Client: The target is the regulatory protein RecX from Porphyromonas crevioricanis, possibly just one domain of it. Its sequence is MATTLSLEEQQRILSKLKDEGFVDDQRYAECFCREKYRFNNWGPIKIAQALRAKQINSSIIAQVIAELERERTKQKANGENKLVKLLYKKLQSIPTSLPTEKRYVRLMRWALSKGFTYEETEQIVRRITKTNESVLDEYPE

The starting design is a 78-residue minibinder: PEEFMTEEEFEKREEIKDRIMEGYDLIDRLIARGNPDAEKFEKALDKMLAAFEAGEVDLDGLLAILRRFVRFLERLLQ

The two are predicted to dock like this:
Amino acid sequence: MATTLSLEEQQRILSKLKDEGFVDDQRYAECFCREKYRFNNWGPIKIAQALRAKQINSSIIAQVIAELERERTKQKANGENKLVKLLYKKLQSIPTSLPTEKRYVRLMRWALSKGFTYEETEQIVRRITKTNESVLDEYPE
Amino acid sequence: PEEFMTEEEFEKREEIKDRIMEGYDLIDRLIARGNPDAEKFEKALDKMLAAFEAGEVDLDGLLAILRRFVRFLERLLQ
Repeated sequence: MATTLSLEEQQRILSKLKDEGFVDDQRYAECFCREKYRFNNWGPIKIAQALRAKQINSSIIAQVIAELERERTKQKANGENKLVKLLYKKLQSIPTSLPTEKRYVRLMRWALSKGFTYEETEQIVRRITKTNESVLDEYPE
Repeated sequence: PEEFMTEEEFEKREEIKDRIMEGYDLIDRLIARGNPDAEKFEKALDKMLAAFEAGEVDLDGLLAILRRFVRFLERLLQ
């Protein structure tokens, strides 16, 4: 390596540097995801959006989010649903004098703003506000 | 999904969302106290949220308005 590198050697070195950056991005994305989920209560959508804004490769983001969802599924199987706990705490701050419809909207807006999916959020919010399909059919959405 | 955005834009949008959610929290506290204007405040905040969700909004301007609105609500609770 005492002499000038050929173009082919330069290209190979640049390719290796890209691969190392990819590996570093994987570790970074994994740590970011765990930190934001555990300590900031971000849902998968917000975590993915933040990683995209940081220019993390989309395949890394998909893998990291899939792993998060697998861990969430295991926790739910053990009766440990973080979103349920968060929504019950949030419900405590919402006046009981508000119509059920407005309490529903408050909880939905809040959880979606944290980056949880509509589908999971609606399932939980319906249960904790004692909302069911017949009640929803009676109220305008 | 919304497009690629810079980290700075992402953080600004998240701050806007945080201020909106804070506004709803303060309005709920005003409702609990029986404030007669709380519904008007909620409608105003609903419009700010709708403007944000529509996507063609001056983010700096909206954030400035939200900060003033939140401070106004906070002073009503003091």

What is the site like?

Consultant: It is largely helical and rich in positive charge, with K46, K54, K90, K102, R106 and R109, beside a loop carrying P95 and L98. The binder meets it with helices 1 and 2. Every structure and binding effect here is a prediction, as none of these binders has been made or tested.

Client: The first trial pairs M21->N and D28->W in binder helix 1. M21 rests against the target's R109 and S113, while D28 touches P95 and forms a salt bridge with R106. Would these mutations be worth keeping?

Consultant: No, predicted binding declines, and no reliable pose emerges. Losing a nonpolar contact or a charge pair could each be responsible. The starting design remains our reference, the best so far.

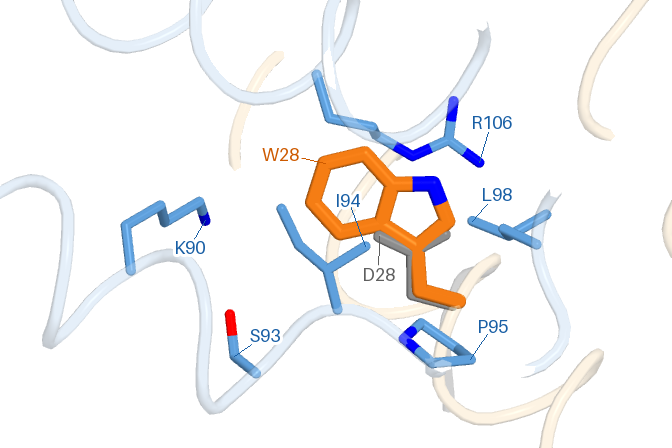
D28->W overlaid on the earlier pose near target P95 and R106, with the old side chain gray, the new orange and target residues blue. Throughout, dashed lines are the polar contacts of just the one model drawn; the description keeps to bonds found in a majority of the models.

Client: Is the binder improved by E3->D, at a loop residue with no lasting target contact?

Consultant: It appears not; predicted binding is about the same. The shorter acid makes no steady contact either, and E3 stays.

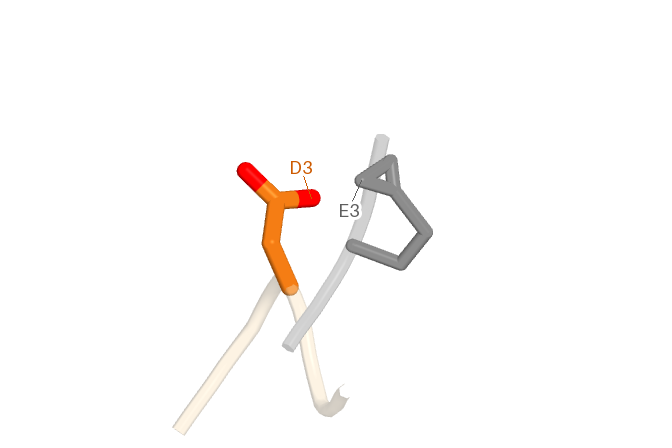
E3->D, with no target residue close enough to draw.

Client: K17 in helix 1 has no steady partner, and L49 in helix 2 lies against target R109. How does predicted affinity change with K17->T and L49->E?

Consultant: It rises, and both are carried forward. T17 meets target S113, and E49 adds a salt bridge while still lying against R109. Binder M21 gains contact with W110, though Y24 loses its hydrogen bond to R109. Removing a lysine and adding an acid plausibly suits this positive surface, but their shares cannot be separated.

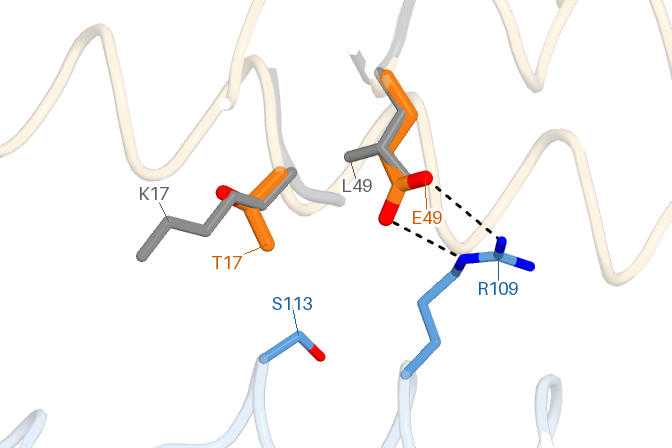
L49->E and K17->T with target R109 and S113.

Client: A32 in helix 1 only grazes target P95. Following A32->E, how does the binder compare with the reference?

Consultant: It is predicted to bind better and becomes the reference. E32 settles against P95, probably thanks to its longer reach. Elsewhere, binder E14 gains contact with W42, and R29 hydrogen-bonds to the backbone of target S93.

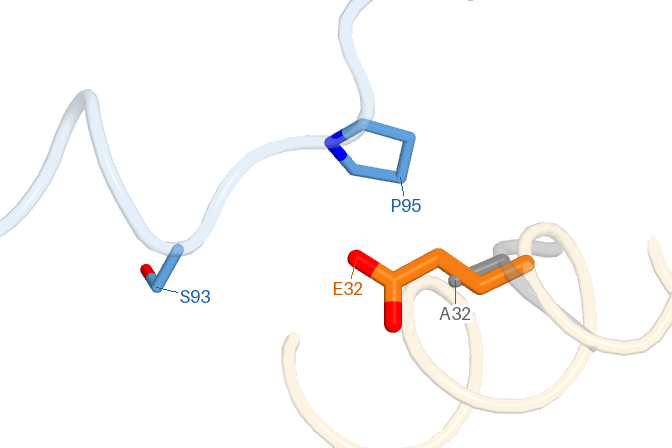
A32->E with target S93 and P95.

Client: Loop residue M5 brushes target A53, and F41 in helix 2 has no steady target contact. Would M5->L and F41->Y be worth adopting?

Consultant: Yes, modelled binding improves, so both stay. L5 still only brushes A53, Y41 finds no partner, and binder E7 stops packing against K54 while retaining their salt bridge. These contacts do not explain the gain.

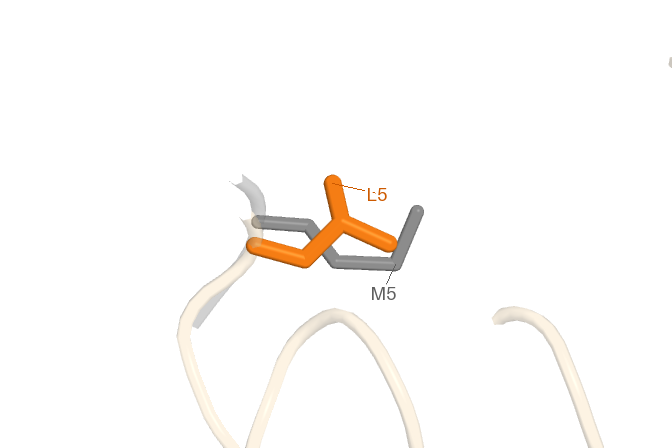
M5->L, with no target residue within drawing range.

Client: E7 in helix 1 pairs with target K54, and D28 contacts P95 and R106. Is the binder improved by E7->D with D28->Q?

Consultant: It appears not; predicted binding worsens sharply, leaving no dependable pose. Glutamine cannot form the R106 salt bridge, and a shorter acid might miss K54, so either could contribute.

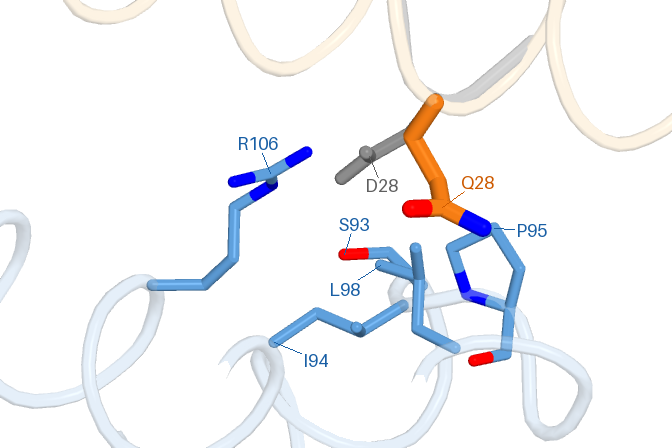
D28->Q overlaid on the earlier pose near target P95 and R106.

Client: E3 still has no stable target contact. What does E3->D do to predicted affinity in this reference?

Consultant: It holds steady. D3 also lacks a partner, which probably makes side-chain length unimportant here. E3 is retained.

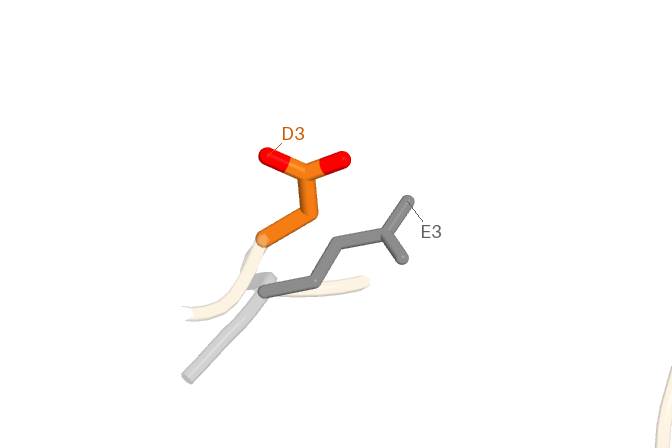
E3->D, with no target residue near enough to show.

Client: Following D28->F alone, replacing the acid that contacts target P95 and R106, how does the binder compare?

Consultant: It is predicted to bind far worse than the reference. The pose changes, putting F28 against target W42, Q49, A50 and A53. Without the charge pair, the original placement seems to lose an anchor.

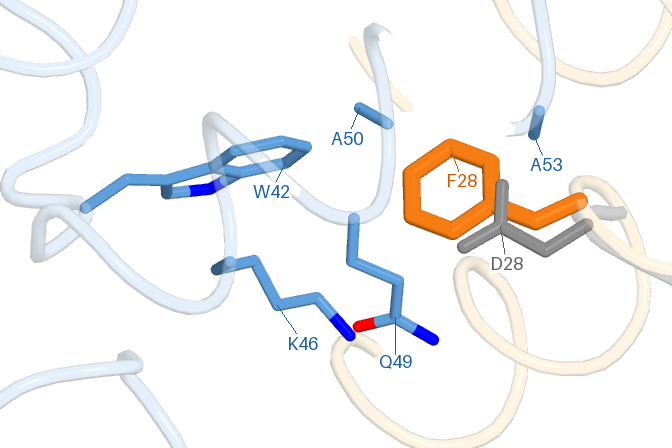
D28->F near target W42, Q49, A50 and A53, with the old binder overlaid on the new pose.

Client: In helix 1, Y24 lies against target R106 and R109, and E32 against P95. Would Y24->R and E32->Q be worth keeping?

Consultant: No, computed binding declines steeply, and the pose becomes uncertain. An arginine facing two arginines is a likely source of repulsion, although E32->Q also removes a negative charge.

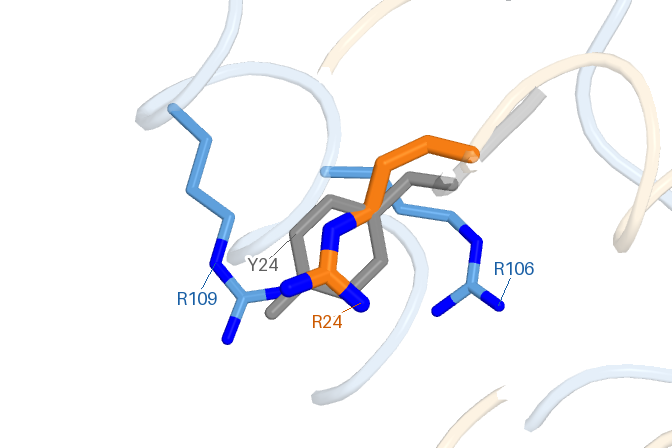
Y24->R with target R106 and R109.

Client: L5 skims target A53, while D28 sits against P95 and R106. Is the binder improved by L5->V and D28->V?

Consultant: It appears not; predicted binding is much weaker, with no trustworthy pose. I suspect the lost salt bridge, though valine also fits helices less readily and the two mutations are not separated.

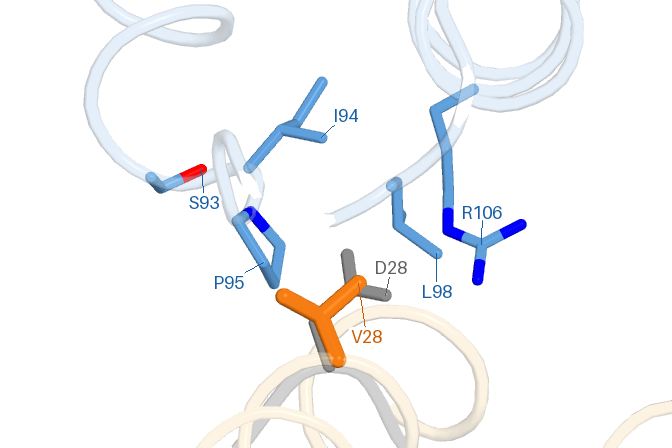
D28->V overlaid on the earlier pose near target P95 and R106.

Client: Loop residue T6 hardly reaches target A53, and Y24 contacts R106 and R109. Describe the change in predicted affinity from T6->E with Y24->Q.

Consultant: It falls a long way. E6 hydrogen-bonds to target Q55, but Q24 touches only R106, and binder E42 loses its salt bridge with K102. A broad ring may span both arginines better than glutamine, though T6->E could share the blame.

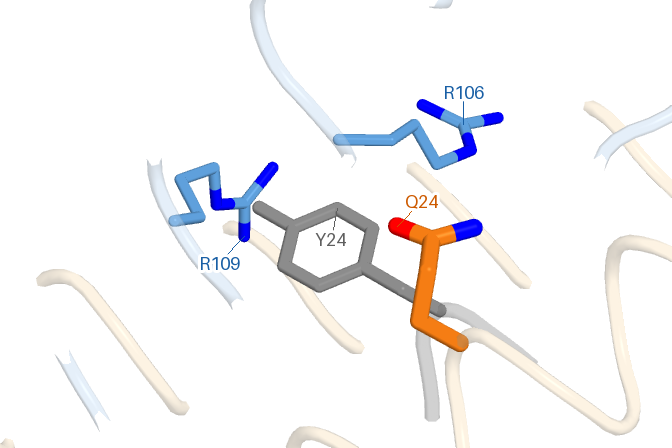
Y24->Q with target R106 and R109.

Client: Following D28->Y, again at the contact with target P95 and R106, how does the binder compare?

Consultant: It is expected to bind far worse than the reference. Y28 touches I94, P95, L98 and R106, and binder E49 and E53 gain salt bridges to R106 and R109 respectively. However, the bridge from position 28 is gone, T17 and M21 leave S113, and Y24 leaves R109. The new contacts apparently cannot make up for the small acid and the fit around it.

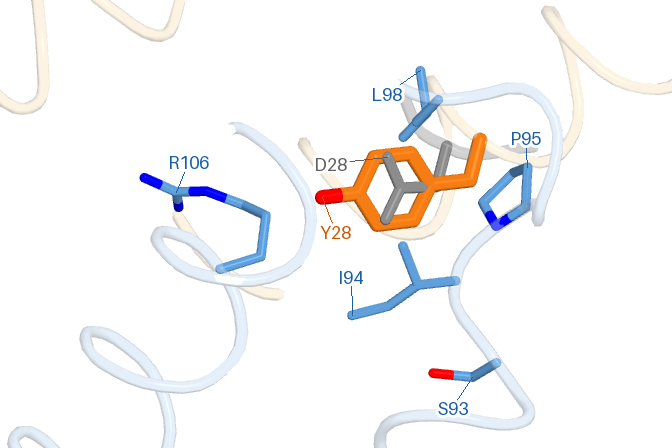
D28->Y with target I94, P95, L98 and R106.

Client: E42 in helix 2 forms salt bridges with target K102 and R106. Would E42->Y be worth adopting?

Consultant: No, predicted binding declines. Y42 lies against L98 and R106, but both bridges vanish, and M21 and D28 lose packing against S113 and R106 respectively. Charge pairing seems more useful here than a ring.

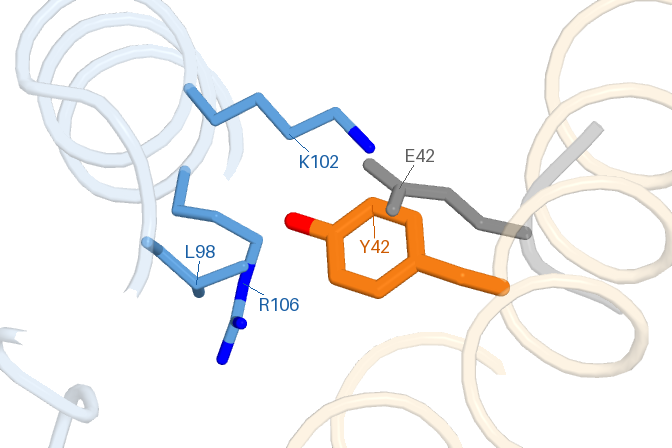
E42->Y with target L98, K102 and R106.

Client: L5 just grazes target A53, and Y24 rests on R106 and R109. Is the binder improved by L5->E with Y24->W?

Consultant: It appears not; computed binding hardly moves, so the reference stands. E5 remains peripheral, and W24 covers both arginines. Aromatic faces interact well with arginine, which may explain why tryptophan is tolerated.

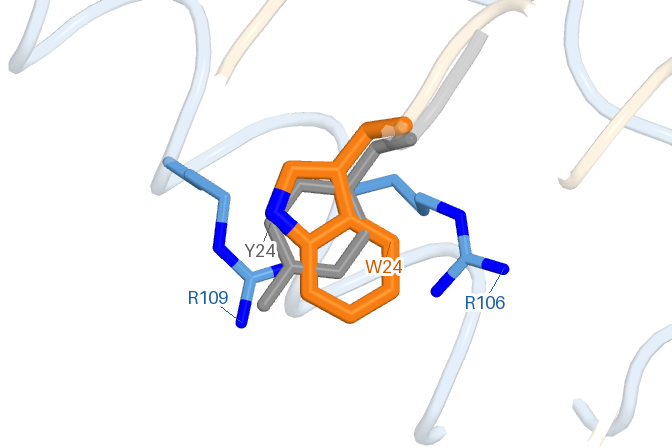
Y24->W with target R106 and R109.

Client: Loop residue F4 lies against target R52, and D28 against P95 and R106. What happens to predicted affinity with F4->Y and D28->M?

Consultant: It drops heavily, and no convincing pose remains. Methionine is flexible but uncharged, so the missing R106 bridge is again a likely cause. The effect of F4->Y itself is unresolved.

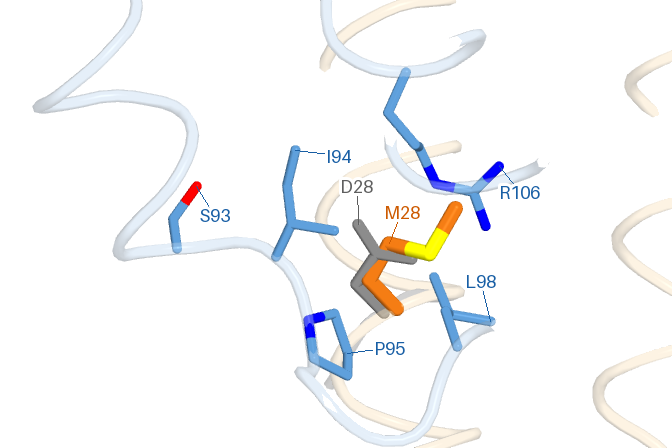
D28->M overlaid on the earlier pose near target P95 and R106.

Client: Following D28->L by itself, at that same P95 and R106 contact, how does the binder compare?

Consultant: It is predicted to bind far worse than the reference, without a settled pose. Leucine is branched much like aspartate, which suggests that the charge matters and shape alone is insufficient.

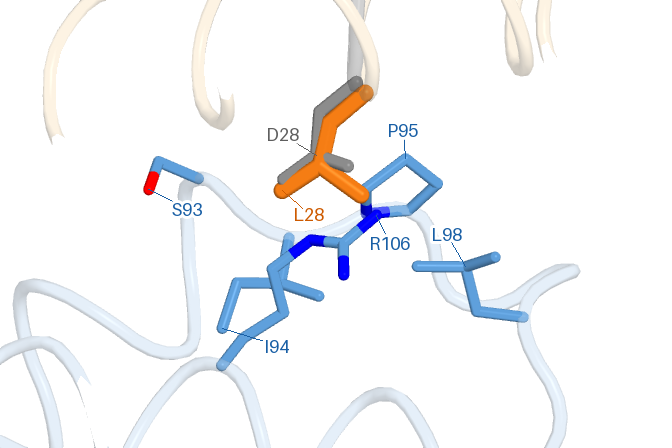
D28->L overlaid on the earlier pose near target P95 and R106.

Client: L62 in helix 3 makes no sustained target contact. Would L62->A be worth keeping?

Consultant: Yes, predicted binding improves, and this becomes the reference. A62 has no steady target contact either, so the interface offers no explanation.

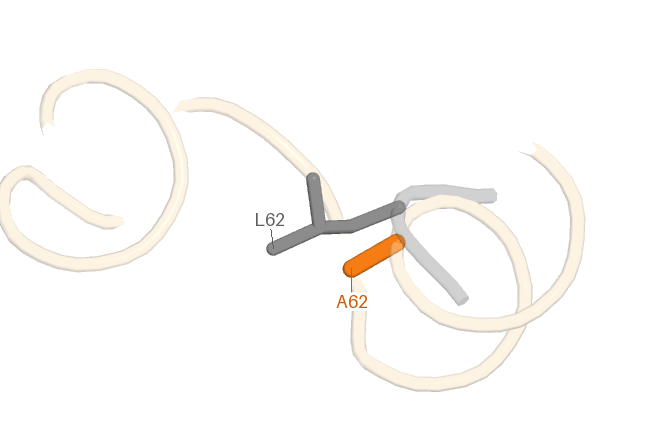
L62->A, with no target residue close enough to draw.

Client: In helix 1, E7 forms a salt bridge with target K54, and I31 touches P95 and L98. Is the binder improved by E7->R and I31->L?

Consultant: It appears not; modelled binding worsens greatly. R7 puts a positive charge near K54, and L31 touches only L98. Repulsion and the lost proline contact may both contribute.

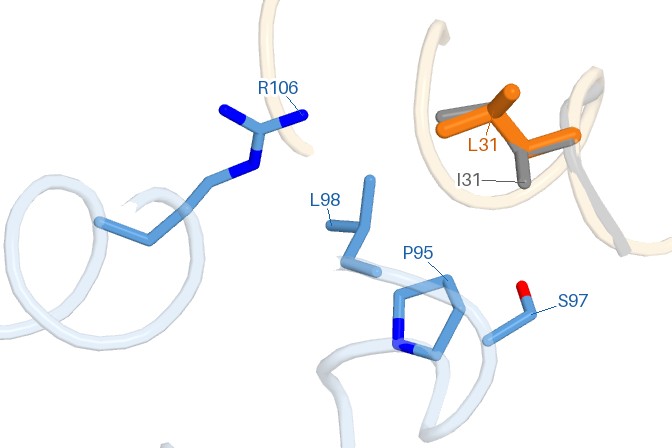
I31->L with target P95, S97, L98 and R106.

Client: Which design is best overall?

Consultant: The one carrying M5->L, K17->T, A32->E, F41->Y, L49->E and L62->A. It is predicted to bind far better than the start, in a confidently modelled pose: PEEFLTEEEFEKREEITDRIMEGYDLIDRLIERGNPDAEKYEKALDKMEAAFEAGEVDLDGALAILRRFVRFLERLLQ

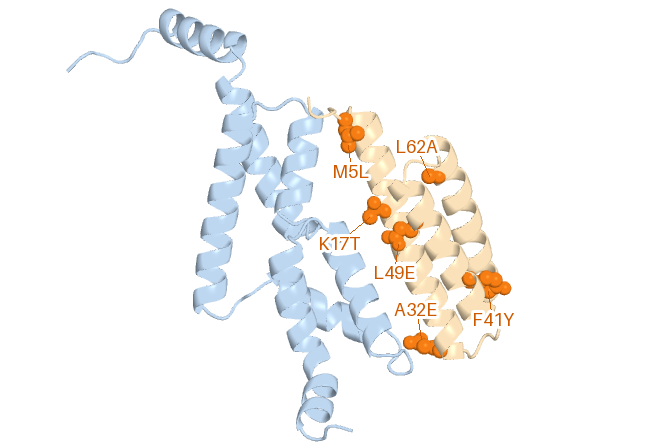
The final complex, with the target pale blue, the binder pale orange and side chains that differ from the start as orange spheres.

Client: What does this target want from a binder?

Consultant: The predictions favor acids facing its lysines and arginines. The clearest case is binder D28 against R106, since every trial replacing it fares worse, followed by E42 against K102 and R106. Binder D46 and E49 pair with R109, while E7, E14 and D25 pair with K54, K46 and K90, though none of these five is varied alone.

They also favor an aromatic at binder position 24, tyrosine or apparently tryptophan, across R106 and R109, and the reach of E32 toward P95. The best design fills out its interface with F10 against target W42, Q49, A50 and A53, T17 against S113, M21 against R109, W110 and S113, and I31 against P95 and L98.

The predictions argue against trading the acids at 28 or 42 for uncharged bulk and, less conclusively, against arginine at 7 or 24, where it faces the target's own positive charges.